The target is thymidine kinase, the enzyme that phosphorylates thymidine. Its binding site in this design is a largely helical surface where aromatic and aliphatic side chains lie among polar and charged ones.

Target sequence: MHVQGKLEIMMGPMRSNKTAELLRRADMRRQYAKQYVMVLKPSDDTKGGPGVVESRNPNGGGKMSAFEFKSSNPWEVLRAIHDKEQEIGKRVECIAIDEGQFVDQLFLFTKYLLDAGHDVLVAGLDLDFRAIPFGEMLNLSWLVNAYGGSITECMAYCACGARALYSQRLIDGKPAPHDSPIKMPGDSYEPRCAEHFVLPGKPH

The starting design is a 72-residue minibinder: MTREEMEEVLRKLSEELEEDFEDIEAGLELAEILSEQGMTPEQAFSFMAGLYVMGIKSLEEMLERAEKSFKN

Structure prediction before any mutation:
Amino acid sequence: MHVQGKLEIMMGPMRSNKTAELLRRADMRRQYAKQYVMVLKPSDDTKGGPGVVESRNPNGGGKMSAFEFKSSNPWEVLRAIHDKEQEIGKRVECIAIDEGQFVDQLFLFTKYLLDAGHDVLVAGLDLDFRAIPFGEMLNLSWLVNAYGGSITECMAYCACGARALYSQRLIDGKPAPHDSPIKMPGDSYEPRCAEHFVLPGKPH
Amino acid sequence: MTREEMEEVLRKLSEELEEDFEDIEAGLELAEILSEQGMTPEQAFSFMAGLYVMGIKSLEEMLERAEKSFKN
């Protein structure tokens, strides 16, 4: 019927400039391929609507308007895509998803978008602070094999200068316990290499 | 989803879209496919409502779309 879309994945630890790369690719498509790129941001707030995706990179930070959707229900986005296509009078060629690790049913949602002919860009964390696969980000690699596209390992660096592979979560400056809630007062994150990464221990 | 939840999704869909769907049997089959994919009632509702707004106006057509995307 029509051509399936292709998938580009940008993944790595905290502070690997994944969001900046997402925004750079979206901008290249907008400026040079003349595509409409719809940028999506998951949220645990339930409203859906206008939002912003912003790079935290101090030297190249950019931002784009985004559609904010409930992370537990990405299917809300289908209406938003239709509404946007009506507004602009043409197809949305590309869907860019930031923070993919938080999107429920990311694999199925991405597959549906590709089948519907959208190119899809996904940025997100591959591992959580326990060094366990985060959400469905790693599952997306099967879609690149099936639909075409690319997988990019975005780089961050440990304080020691080595390539960082992990996102170390710290609570009040100390490694977070294994069973820490998703969010805590005093949270901070550092990229760390395998030598300096401290696996979370069980709390006492 | 339970059968009762599937029926409620379809009832809510009819009510909110002000549509009397004639193909309820297709709707239940659709809901079963979405349930097999792990969708909650809220997710299934949003999927169906999204397809409706996009112009896929019968439950049988929605079922065909879901079968193509999710059963292969």
């Amino acid at each position: 019927m029509h051509v399936q879309g292709k998938l580009e994945i940008m993944m790595g630890p905290m502070r690997s400039n994944k969001t900046a790369e997402l925004l750079r690719r979206a901008d290249m498509r907008r400026q040079y391929a003349k595509q409409y790129v719809m940028v999506l941001k998951p949220s645990d707030d339930t409203k859906g609507g206008p939002g912003v995706v912003e790079s935290r990179n101090p030297n190249g930070g950019g931002k784009m308007s985004a559609f904010e959707f409930k992370s537990s229900n990405p299917w809300e986005v289908l209406r938003a895509i239709h509404d946007k296509e009506q507004e602009i009078g043409k197809r949305v060629e590309c869907i860019a998803i930031d923070e993919g690790q938080f999107v429920d049913q990311l694999f199925l949602f991405t597959k549906y978008l590709l089948d519907a002919g959208h190119d899809v860009l996904v940025a997100g964390l591959d591992l959580d602070f326990r060094a366990i696969p985060f959400g469905e980000m790693l599952n997306l690699s099967w879609l690149v094999n099936a639909y075409g596209g690319s997988i990019t390992e975005c780089m961050a660096y440990c304080a020691c200068g080595a390539r960082a592979l992990y996102s170390q979560r710290l609570i009040d400056g100390k490694p977070a316990p294994h069973d820490s809630p998703i969010k805590m007062p005093g949270d901070s994150y550092e990229p760390r290499c395998a030598e300096h990464f401290v696996l979370p221990g069980k709390p006492h | 989803m339970t059968r009762e939840e599937m029926e409620e999704v379809l009832r809510k869909l009819s009510e909110e879209l002000e549509e009397d769907f004639e193909d309820i049997e297709a709707g239940l089959e659709l809901a079963e496919i979405l349930s097999e994919q792990g969708m909650t009632p809220e997710q299934a509702f949003s999927f169906m409502a999204g397809l409706y707004v996009m112009g896929i106006k019968s439950l049988e057509e929605m079922l065909e779309r879901a079968e193509k995307s999710f059963k292969n």

Nothing here comes from a binding measurement; every structure and outcome is predicted.

At the start, binder residues M39, Q43, S46, F47 and F70 surround the target's W75, while the binder's V53 and M54 rest against the target's H82. Each step is compared with the reference, the best design so far.

The first step, S69T in binder helix 4, makes the design far less likely to bind, by the model. The serine lies against the target's Y112 and forms a backbone hydrogen bond to its K111. Threonine's branched side chain may fit poorly here, but the variant cannot be placed reliably, so the cause is uncertain. S69 stays.

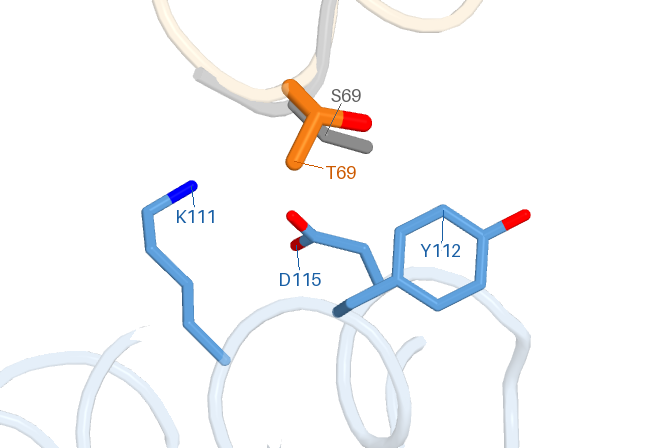
S69T overlaid on the earlier pose, with the old side chain in gray, the new one in orange and target residues K111, Y112 and D115 in blue. Throughout, dashed lines are the polar contacts of just the one model drawn; the discussion ignores those that don't recur across predictions.

E42R, in helix 3, is predicted to bind far worse and is dropped. The glutamate forms a salt bridge with the target's K70. Reversing its charge plausibly turns attraction into repulsion, though no dependable structure of the complex confirms this.

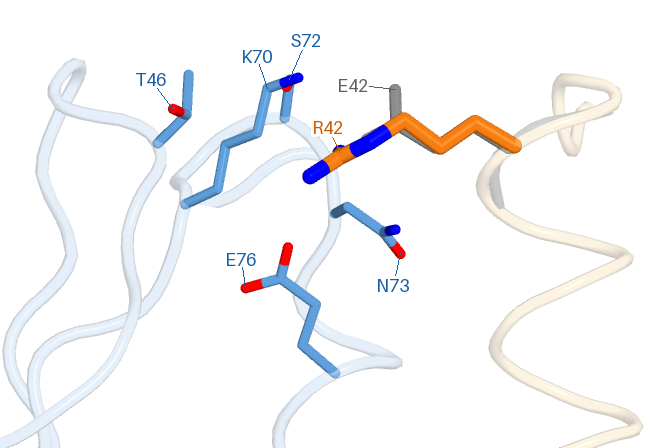
E42R overlaid on the earlier pose, near target residues K70, N73 and E76.

S46D, also in helix 3, is computed to be favorable. Serine hydrogen-bonds to the target's N73 and touches its W75. Aspartate keeps both contacts and adds packing against target residues N73 and E76, while the binder's E42 no longer sits near the like charge of E76. A closer fit around the hydrogen bond may explain the gain. This design becomes the reference.

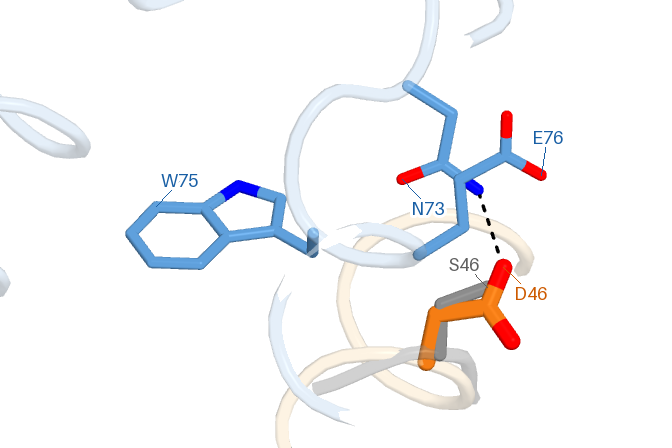
S46D with target residues N73, W75 and E76.

E25D, in helix 2, leaves predicted binding about the same. Neither acid makes a lasting contact with the target, and the reference stands.

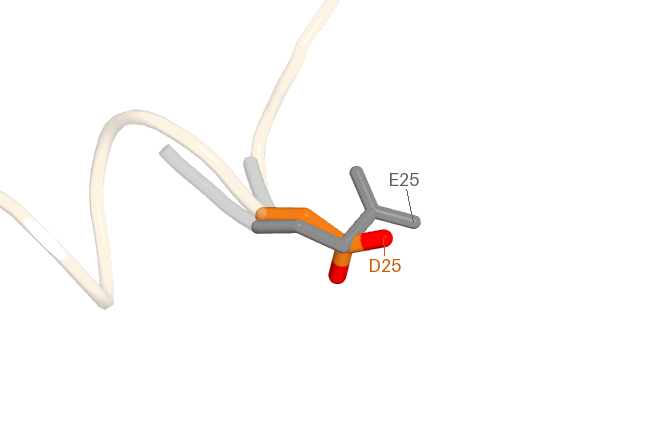
E25D, with no target residue close enough to draw.

With V53H in helix 3, the design is predicted to bind worse. Valine nestles against the target's R79 and H82. Histidine hydrogen-bonds to R79 and has a backbone hydrogen bond to H82, but stops packing against H82, and the binder's M54 loses the target's L78. The polar contacts apparently do not repay the lost packing, so valine stays.

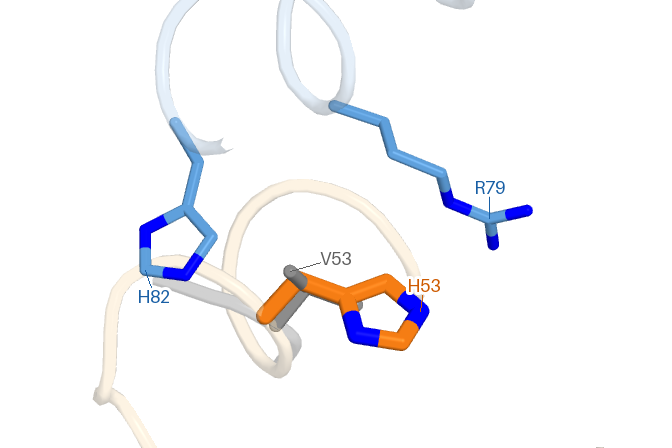
V53H with target residues R79 and H82.

M39F, in the loop between helices 2 and 3, makes the design more likely to bind, by the model. Methionine touches only the target's W75, whereas phenylalanine also reaches its Q105. The broad ring probably covers this patch more fully. Elsewhere, the binder's F70 loses the target's Y112, and the binder's D46 comes near the like charge of target E76. F39 joins D46 in the reference.

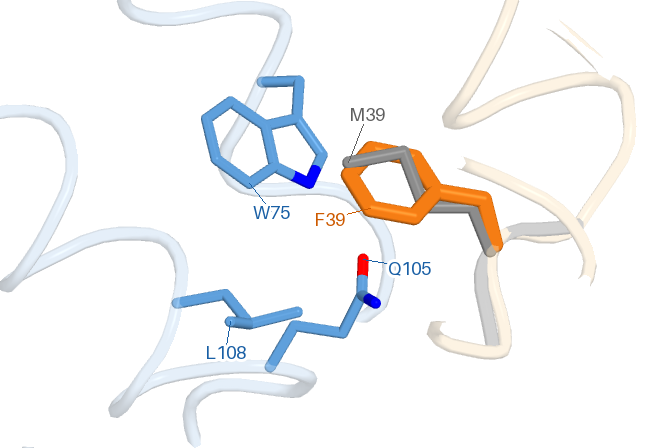
M39F with target residues W75, Q105 and L108.

K68R, in helix 4, is computed to be roughly neutral and is not kept. Either basic side chain only grazes the target's K111 and D115. The binder's D46 also stops packing against target N73, with no evident cost.

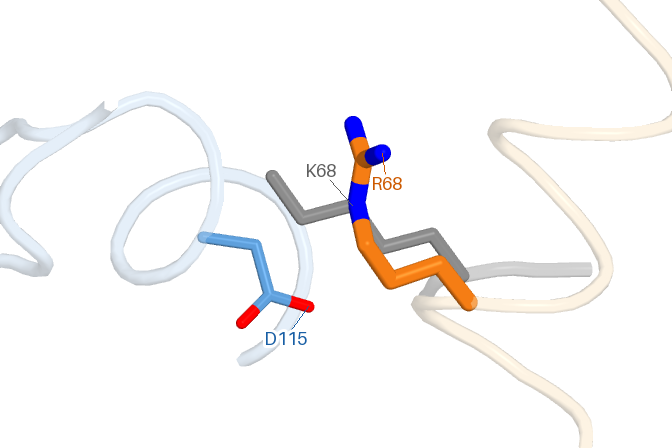
K68R with target residue D115.

The loop change E18D makes little difference to predicted binding. Neither residue engages the target consistently, and E18 remains.

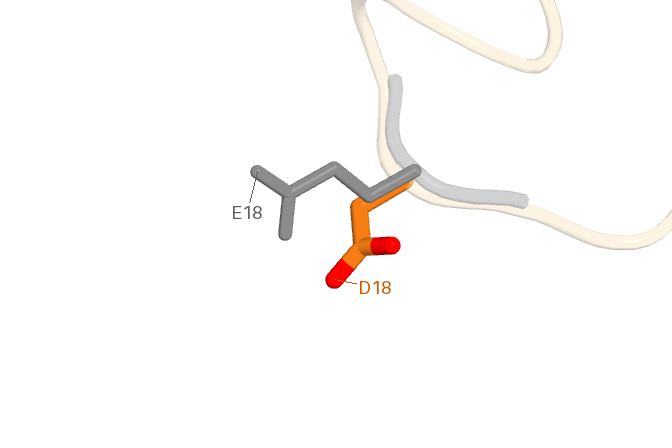
E18D, with no target residue near enough to show.

Back in the loop before helix 3, F39S is computed to be unfavorable. Serine trades the ring's packing against the target's W75 and Q105 for a hydrogen bond to Q105, which the binder's Q43 now touches too. This suggests that nonpolar coverage is worth more here than a hydrogen bond that water could also supply. F39 is retained.

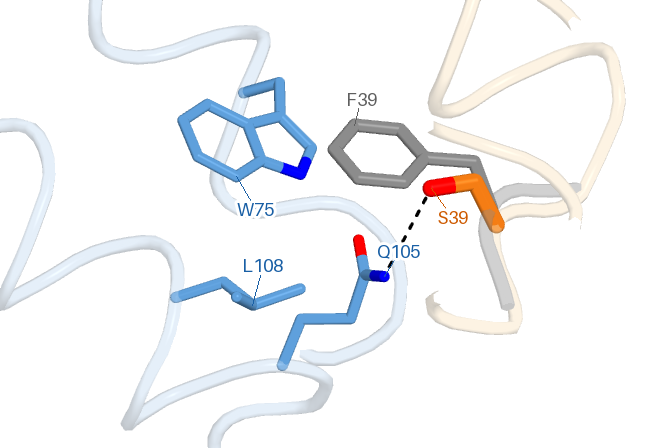
F39S with target residues W75, Q105 and L108.

After M54F in helix 3, the design is about as likely to bind, by the model. Phenylalanine preserves methionine's contacts with the target's L78 and H82 and adds its I81, while the binder's R65 gains a hydrogen bond and packing with target Y112. These extra contacts bring no clear benefit, and the reference is unchanged.

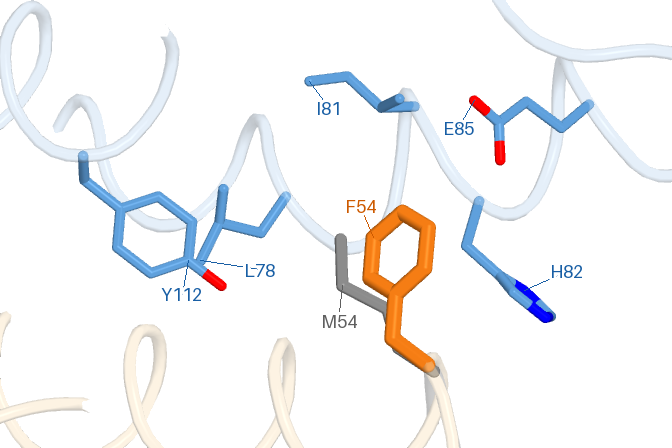
M54F with target residues including L78, I81 and H82.

The next step pairs Q43Y with V53E, both in helix 3, and the design is predicted to bind far worse. Tyrosine keeps glutamine's hydrogen bonds to the target's D104 and S72 backbone, and extends its packing from N73 and W75 to S72 and Q105. Glutamate keeps valine's contacts but puts a negative charge near the target's D83. Among other shifts, the binder's D46 loses its packing against target N73. Repulsion or the bulk of tyrosine could be responsible, but neither change is tested alone. Both are dropped.

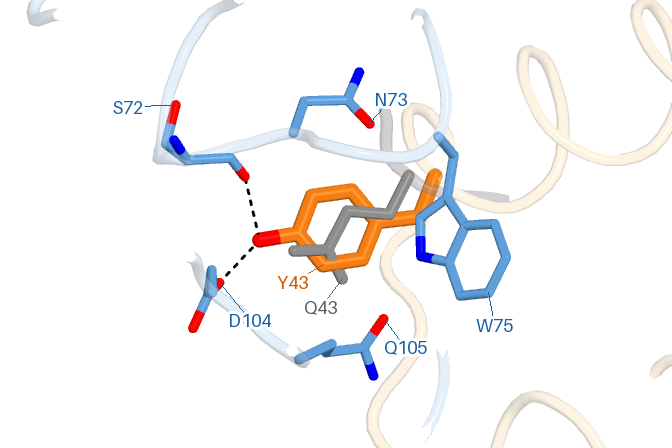
Q43Y with target residues S72, N73, W75, D104 and Q105.

F47M in helix 3, together with N72Q at the binder's C-terminus, is computed to be about neutral. Phenylalanine touches the target's W75, L78 and Y112, and methionine keeps only W75. Binder position 72 loses a faint contact with target K111. A new salt bridge from the binder's E16 to the target's R79 may offset these losses. Neither change is carried forward.

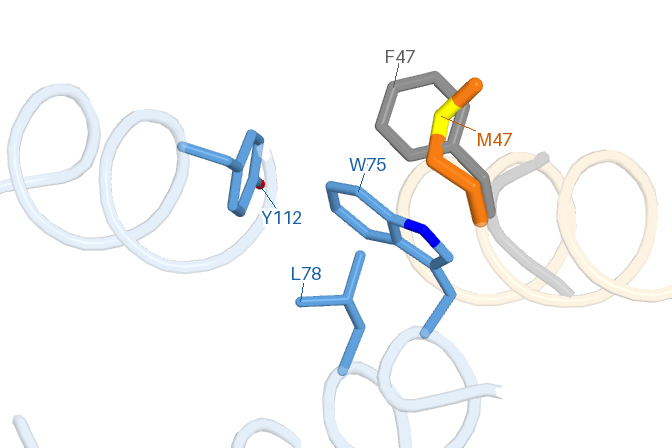
F47M with target residues W75, L78 and Y112.

With L17F in helix 1 and M54L in helix 3, the design is predicted to bind better. L17 has no lasting target contact, and F17 just brushes the target's R79. L54 keeps methionine's contact with target H82 but loses L78. The benefit may be indirect: the binder's E16 and E42 gain salt bridges to the target's R79 and K70, respectively, and the binder's K68 gains a backbone hydrogen bond to target K111. Neither change can be credited alone, and both enter the reference.

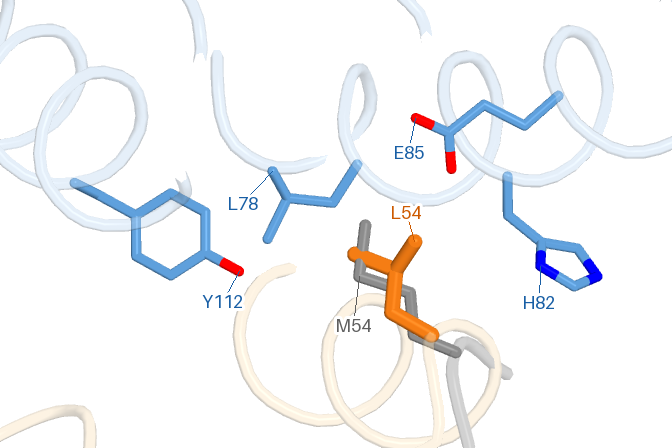
M54L with target residues L78, H82, E85 and Y112.

K12A, in helix 1, has no clear effect on predicted binding and is not adopted. Neither residue holds a contact with the target, although the target's R79 switches its salt bridge from the binder's E16 to D46 and meets the binder's A49.

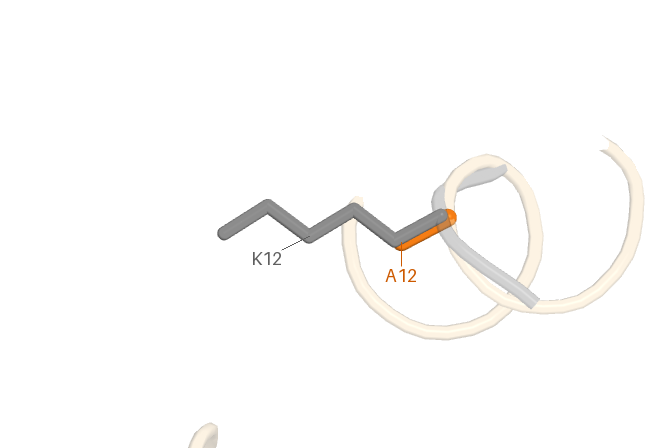
K12A, with no target residue within drawing range.

F39M, which restores the original loop residue, leaves the design less likely to bind, by the model. Methionine holds on to the target's W75 but loses its Q105, again suggesting that the ring helps by spanning both. F39 stays.

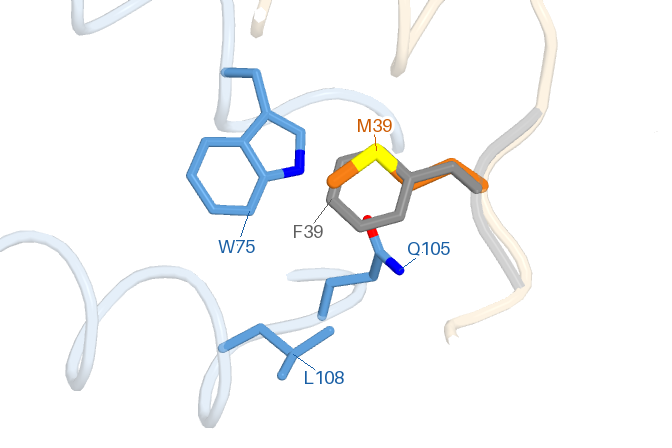
F39M with target residues W75, Q105 and L108.

The best design carries L17F, M39F, S46D and M54L. It is predicted to bind far better than the start, and its interface is modelled with confidence.

Final sequence: MTREEMEEVLRKLSEEFEEDFEDIEAGLELAEILSEQGFTPEQAFDFMAGLYVLGIKSLEEMLERAEKSFKN

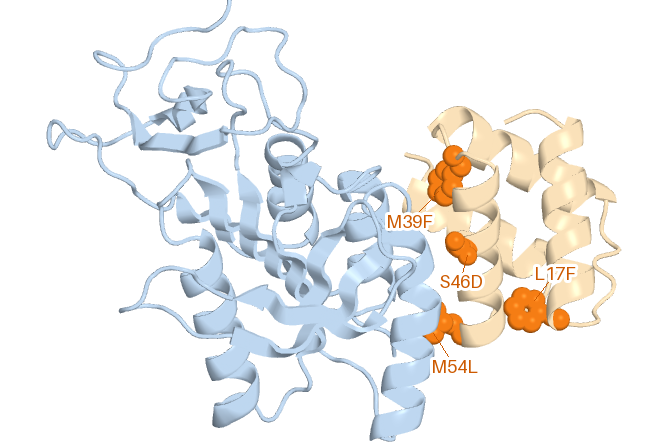
The final complex, with the target in pale blue, the binder in pale orange and the side chains that differ from the start as orange spheres.

For this target, the predictions favor a binder that encloses the target's W75 using positions 39, 43, 46, 47 and 70. They prefer phenylalanine to methionine or serine at 39, and aspartate to serine at 46, beside target N73. They also favor valine over histidine at binder position 53, against the target's R79 and H82, while 54 accepts several nonpolar side chains. Around this core, the best design has Q43 hydrogen-bonded to the target's S72 and D104, an acid at 42 facing target K70, and a small serine at 69 beside target Y112.

The changes computed to be most unfavorable are arginine at 42, threonine at 69, and the pairing of tyrosine at 43 with glutamate at 53. Changes away from the interface, at binder positions 12, 18 and 25, offer little, and an added hydrogen bond does not improve predicted binding where it displaces packing at 39 or 53.